The starting design is a 117-residue nanobody (VHH) modelled against a loop-rich face of the UPF0398 protein Sez_1569 from Streptococcus equi subsp. zooepidemicus. All structures here, and all calls on whether binding rises, falls or holds, come from computation rather than measurement.

Target: MTAILVTGYRSFELGIFSEKDKRVAIIKKAIKRDLIAYLEEGVDWFIFTGNLGFEQWALEVANDLKKTYPLKTATIFAFETHGSTWNDRNQQHLQQFRATDFVKYSYPSYESPKQLKSYHHFLIHNTDGAYLFYDSEHETRLSYLVAAMKEQPCYPLSFLNFERLNDIADE

Starting design: QLQLVESGGGLVQAGGSLRLSCTASGSAEVMGWFRQGPGKEREFVASIEVKNGGTYYVDSVKGRFTISRDNAKNTLYLQMNSLKSEDTAVYYCAAIVATTENVEMHWGKGTRVTVSS

Co-folded model of the target and the binder:
Amino acid sequence: MTAILVTGYRSFELGIFSEKDKRVAIIKKAIKRDLIAYLEEGVDWFIFTGNLGFEQWALEVANDLKKTYPLKTATIFAFETHGSTWNDRNQQHLQQFRATDFVKYSYPSYESPKQLKSYHHFLIHNTDGAYLFYDSEHETRLSYLVAAMKEQPCYPLSFLNFERLNDIADE
Amino acid sequence: QLQLVESGGGLVQAGGSLRLSCTASGSAEVMGWFRQGPGKEREFVASIEVKNGGTYYVDSVKGRFTISRDNAKNTLYLQMNSLKSEDTAVYYCAAIVATTENVEMHWGKGTRVTVSS
């Protein structure tokens, strides 16, 4: 069993507010290529945290790939309260994460930063590497998880970045 | 509750310019402008990330509109140049407030922009 943590920018962190934004198709094309490469290397699990944006698009691609590859998906939420105030459309996307092959909630609700530190450690310790849409020139709160990943010895990190997306858009 | 107050709307001739302002009562991760034209759905115009200054624009306004922010005053601006009749809309300030558990979008009441031909 080989599991890859898949996370990245939320849609609002990219200025993407519509599924019809032309960047979404370009990002999903990149995701498809990268997930297939993982599957061909023997990866059989993709692990999510339940965020909209990159993770949502990656889960959609993974679900399409299930039609031809033996893969499983999991969502490990930090909190049971995750997404509790989202609108109906975003709740529909959240349901896709709740319908993954495995679902875990780490805590009932947020109480302290120590919970997030433990959650990040759990994600890293229970996966064999990570695939992220993240760029050091565009820092978000994801930087805390990335820093924790970089502190883990022998934890492979693979990044999708804006340069790669520009190359794909120019094809 | 985060409050957003827009100003700067009005009547302007095609080819003209307007500057919209939005003052926020609290912190946000992203601030932006949306607009709703007659008989249309509200659409994204531009956004700026508060922390790093990254900006995004819908294609129809690129090169004509500039989003900016005064961090000290917690005020968002939209400089609108080379205005066209299709820019006629109510413009809404929006803010994304991200907590550890949730992401919420907050809206202002809007300011009307009318571009006469």

Numbering runs sequentially along each chain, not by an antibody scheme. Binder V30, I96 and V103 gather around target F12, while binder F34, F44 and M105 cover target F17. Binder residues 100 to 104 reach the target loop running from F79 to T85, along with target Y110 and L116. Elsewhere, binder E49 hydrogen-bonds to target H138, binder Y56 lies along target E13, L14 and G15, and binder D59 forms a salt bridge with target K22. Each step makes substitutions in the baseline, the best binder so far.

The first step pairs E101->Y with E104->Y. Binder E101 rests against target F79 and Y110 and hydrogen-bonds to target T81 and the backbones of G83 and Y110. Binder E104 hydrogen-bonds to target T85. Introduce the two tyrosines and what you get is a steep decline in predicted binding. The variant has no reliable placement, so its contacts are unknown, though the rings may be too bulky for the spaces the glutamates fill.

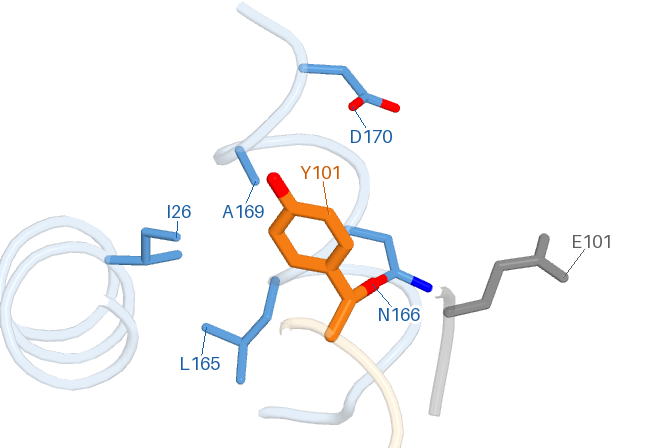
E101->Y with target I26, L165, N166, A169 and D170, the old binder overlaid on the new pose, showing the old side chain in gray, the new in orange and target residues in blue. In every panel, a dashed line is a polar contact in that particular model; the text goes by what most predictions agree on, which may be fewer bonds.

Next come E49->R and I96->Y, at binder positions that touch target H138 and F12 respectively. Grafting them onto the baseline loosens its modelled grip. The resulting complex is too uncertain to read. Reversing the charge beside the histidine or crowding the phenylalanine could each be responsible.

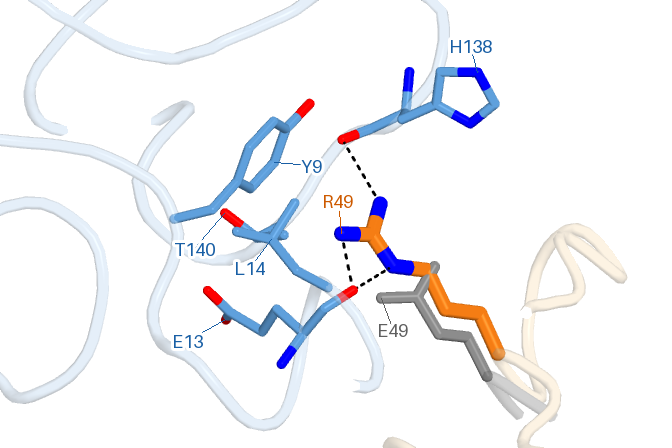
E49->R with target Y9, E13, L14, H138 and T140.

N52->L is combined with E104->R. Binder N52 only grazes target H138 and E139, and binder E104 has its hydrogen bond to target T85. When these enter the baseline, predicted binding falls sharply. No dependable pose emerges, leaving no contacts to explain the fall.

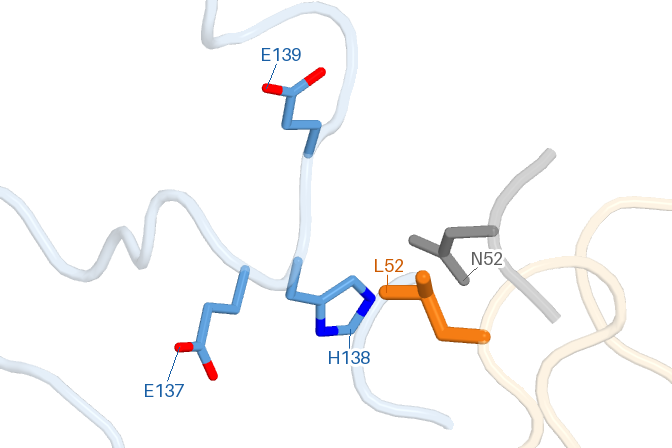
N52->L with target E137, H138 and E139.

T100->P and E101->P change adjacent binder residues. T100 sits against target F79, Y110 and L116, while E101 engages the target through both side chain and backbone. Judged against the baseline, this variant's computed hold is far looser. Its position on the target is unresolved. Proline lacks both glutamate's carboxylate and a backbone NH, and two in a row may force the binder loop out of shape.

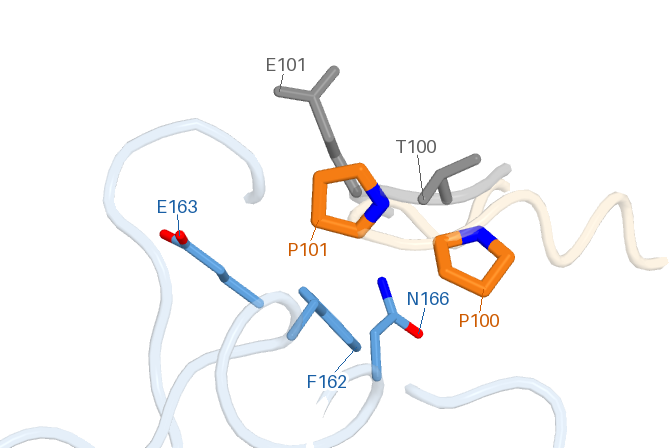
T100->P and E101->P with target F162, E163 and N166, the old binder overlaid on the new pose.

V30->L and E101->R alter the binder's contact with target F12 and its anchorage around target F79, T81 and Y110. Make both substitutions and the prediction is a large drop in binding. Again the model settles on no trustworthy arrangement. Both side chains grow and one reverses charge, so a poor fit at either site is plausible.

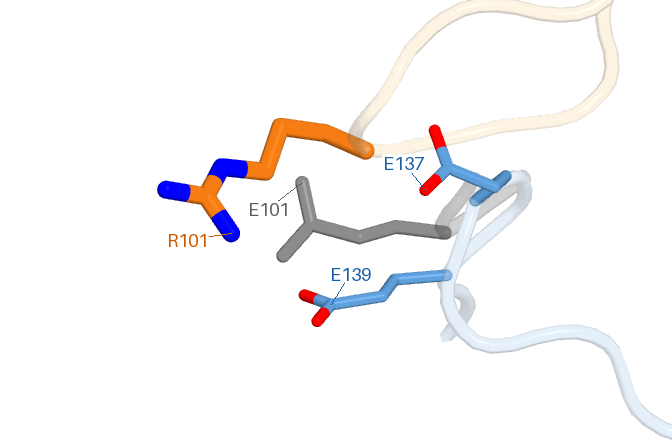
E101->R with target E137 and E139, the old binder overlaid on the new pose.

N52->S and E104->V shorten the binder side chains that skim target H138 and E139 and bond to target T85. Adding them to the baseline weakens its predicted grip. Binder S52 just brushes target H138, and binder V104 loses the bond to target T85. Binder E101 and Y56 also lose hydrogen bonds to the target backbone, at G83 and E13. Binder E29 gains a salt bridge with target R10 but approaches the like-charged target E13. The scattered losses may outweigh the gains.

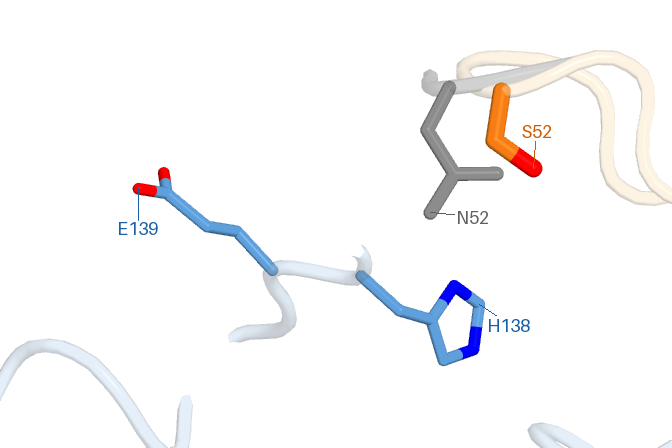
N52->S with target H138 and E139.

N52->T is tried with A98->D. Both original residues make only faint contact, binder N52 with target H138 and E139, and binder A98 with target R10, F12 and R141. When the pair is introduced, computed binding improves, and this variant becomes the baseline. Binder D98 forms salt bridges with both target arginines, while binder T52 has no lasting contact. Binder V103 adds a backbone hydrogen bond to target W86. A carboxylate between two positive side chains is the likeliest explanation, although neither substitution is tested alone.

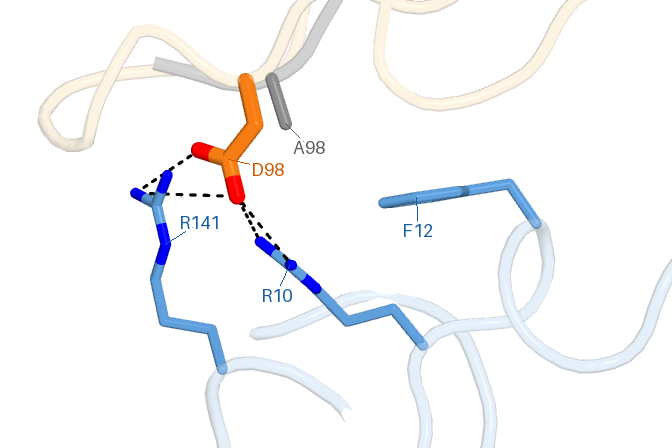
A98->D with target R10, F12 and R141.

The next substitutions are E101->T and E104->I. Binder E101 now lies against target F79, S109 and Y110 and bonds to target T81, while binder E104 scarcely reaches target T85. Compared with the baseline, the variant's expected hold is much weaker. It cannot be placed with confidence, so the cause remains open.

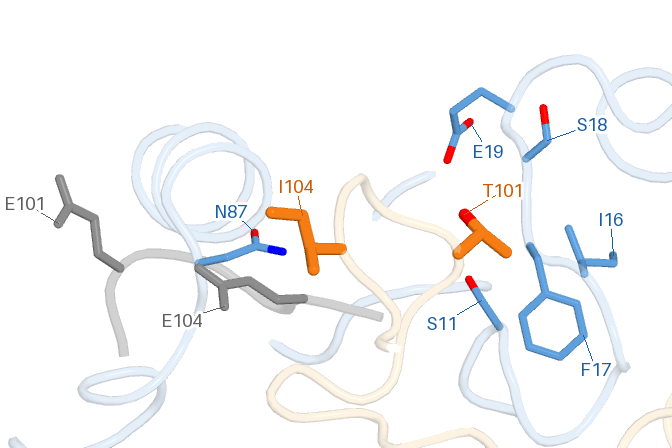
E101->T and E104->I with target S11, I16, F17, S18, E19 and N87, the old binder overlaid on the new pose.

E101->T is then paired with T100->P, replacing the same glutamate and the binder threonine that leans on target Y110 and L116. Introduce these and there is essentially no shift in predicted binding, so the baseline stays. Binder P100 keeps contact with target Y110. Binder T101 meets target F79 and T81 and makes a backbone-to-backbone hydrogen bond with target G83. The glutamate is evidently replaceable here, perhaps because the proline holds the loop in a suitable shape.

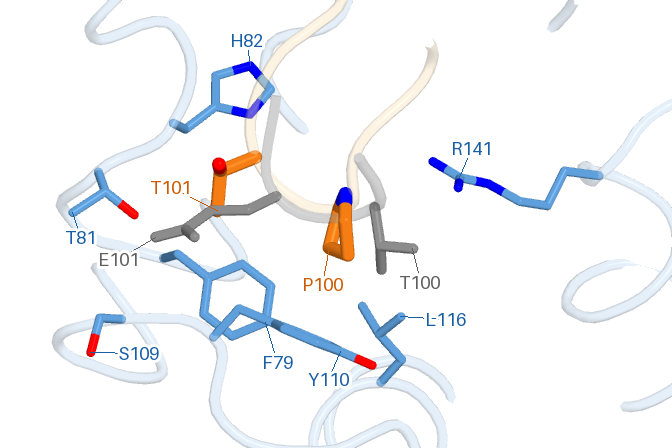
T100->P and E101->T with target F79, T81, H82, S109, Y110, L116 and R141.

T100->P is also combined with E104->T, at the binder positions against target Y110 and L116 and at the edge of target T85. Grafting these onto the baseline leaves its modelled grip about unchanged, and the variant is not kept. Both new residues touch what their predecessors did. Binder E101 regains the backbone bond to target G83, but binder I96 loses contact with target F17, and such small shifts may cancel.

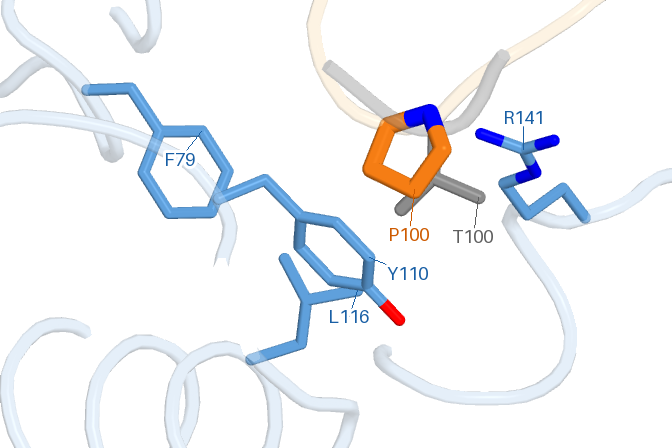
T100->P with target F79, Y110, L116 and R141.

V30->I accompanies E101->T in the following step. Binder V30 touches target F12, and binder E101 occupies its site among target F79, T81, S109 and Y110. With both in the baseline, predicted binding declines steeply. Binder I30 still meets target F12, and binder T101 touches target F79 and Y110 without bonding to T81 or G83. Binder T100 loses target L116, and binder E49 its bond to target H138. Threonine at 101 may need the neighbouring proline, or position 30 may lack room for a larger residue.

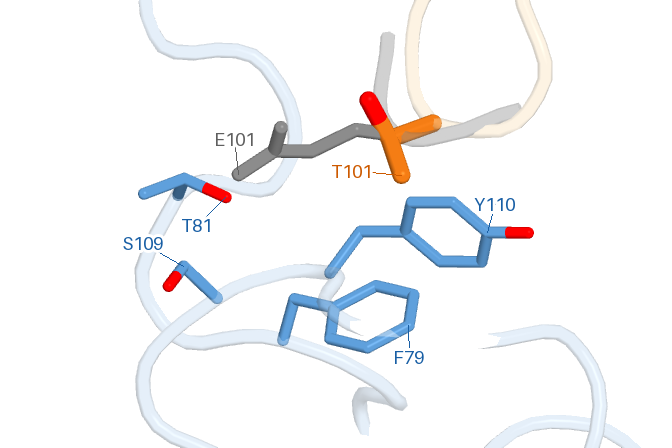
E101->T with target F79, T81, S109 and Y110.

E49->L and T100->P replace the binder glutamate bonded to target H138 and the threonine beside target Y110 and L116. Judged against the baseline, this variant's computed hold is firmer, and both substitutions carry forward. Binder L49 rests on target H138, and binder P100 retains both of threonine's partners. Binder E101 bonds to the backbone of target G83, and binder N102 gains bonds to target T85. Since P100 brings no net gain in other pairings, nonpolar contact with the histidine ring may make the difference, though it is not isolated.

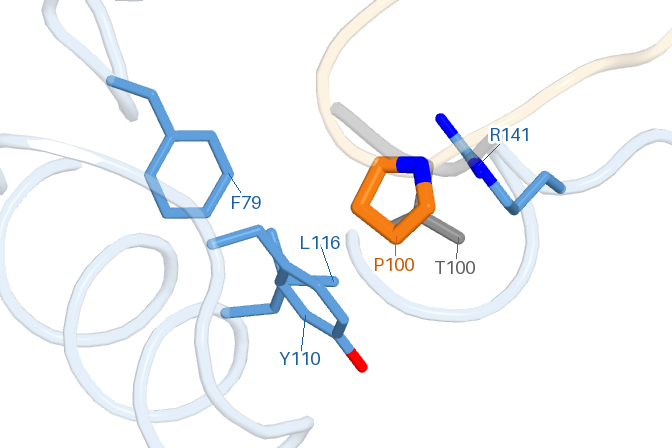
T100->P with target F79, Y110, L116 and R141.

G54->I comes with E104->T. Binder G54 has no consistent partner, and binder E104 only skims target T85. Introduce the two and what you get is an improvement in predicted binding, giving a new baseline. Binder I54 lies against target H138, while binder T104 remains marginal. The added nonpolar surface at the histidine is the probable reason, but a contribution from the threonine cannot be excluded.

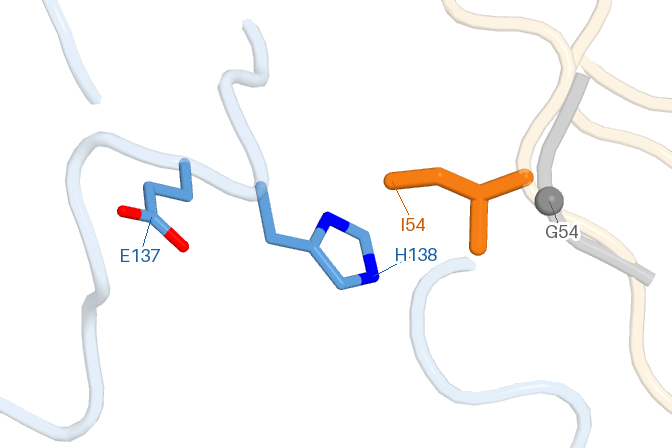
G54->I with target E137 and H138.

L49->S is paired with V103->L. In this baseline, binder L49 lightly touches target F12, E13 and H138, while binder V103 sits against target F12 and bonds through its backbone to target W86. Grafting the pair on loosens the expected grip, and it is dropped. Binder S49 has no steady partner, and binder L103 keeps target F12 but loses the W86 bond. Binder E101 also stops packing against target T81. A new salt bridge from binder K51 to target E139 apparently does not compensate.

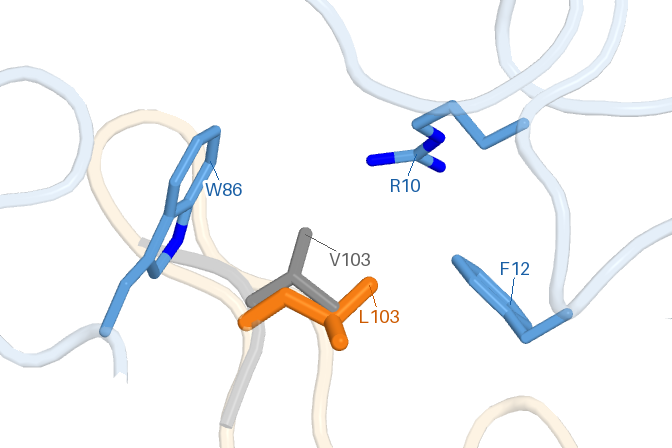
V103->L with target R10, F12 and W86.

The best design overall carries E49->L, N52->T, G54->I, A98->D, T100->P and E104->T, and is predicted to bind far better than the start, with a confidently modelled interface.

Final design: QLQLVESGGGLVQAGGSLRLSCTASGSAEVMGWFRQGPGKEREFVASILVKTGITYYVDSVKGRFTISRDNAKNTLYLQMNSLKSEDTAVYYCAAIVDTPENVTMHWGKGTRVTVSS

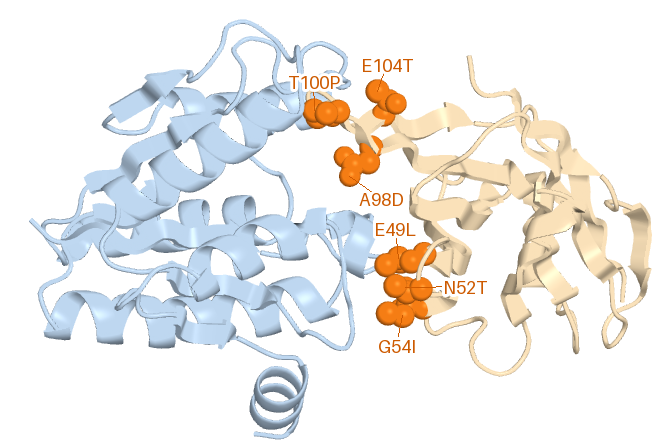
The final complex, with the target in pale blue, the binder in pale orange and side chains that differ from the start as orange spheres.

For this target, the predictions favor hydrophobic cover of two phenylalanines: binder V30, I96 and V103 at target F12, and binder F34, F44, I96 and M105 at target F17. They favor an aspartate at binder 98 between target R10 and R141, and nonpolar side chains at binder 49 and 54 near target H138, with binder Y56 alongside. In the preferred binder loop, P100 meets target Y110 and L116, E101 spans target F79, T81, G83 and Y110, and N102 hydrogen-bonds along target G83 to T85. Threonine is accommodated at the peripheral binder positions 52 and 104.

Because all substitutions come in pairs, the cautions are less certain for any single position. The predictions disfavor variants that enlarge binder 30, 96 or 103, put arginine or serine at 49, leucine or serine at 52, or arginine, tyrosine, valine or isoleucine at 104. They also favor leaving binder E101 alone, as the only replacement that preserves computed binding is threonine with a proline before it.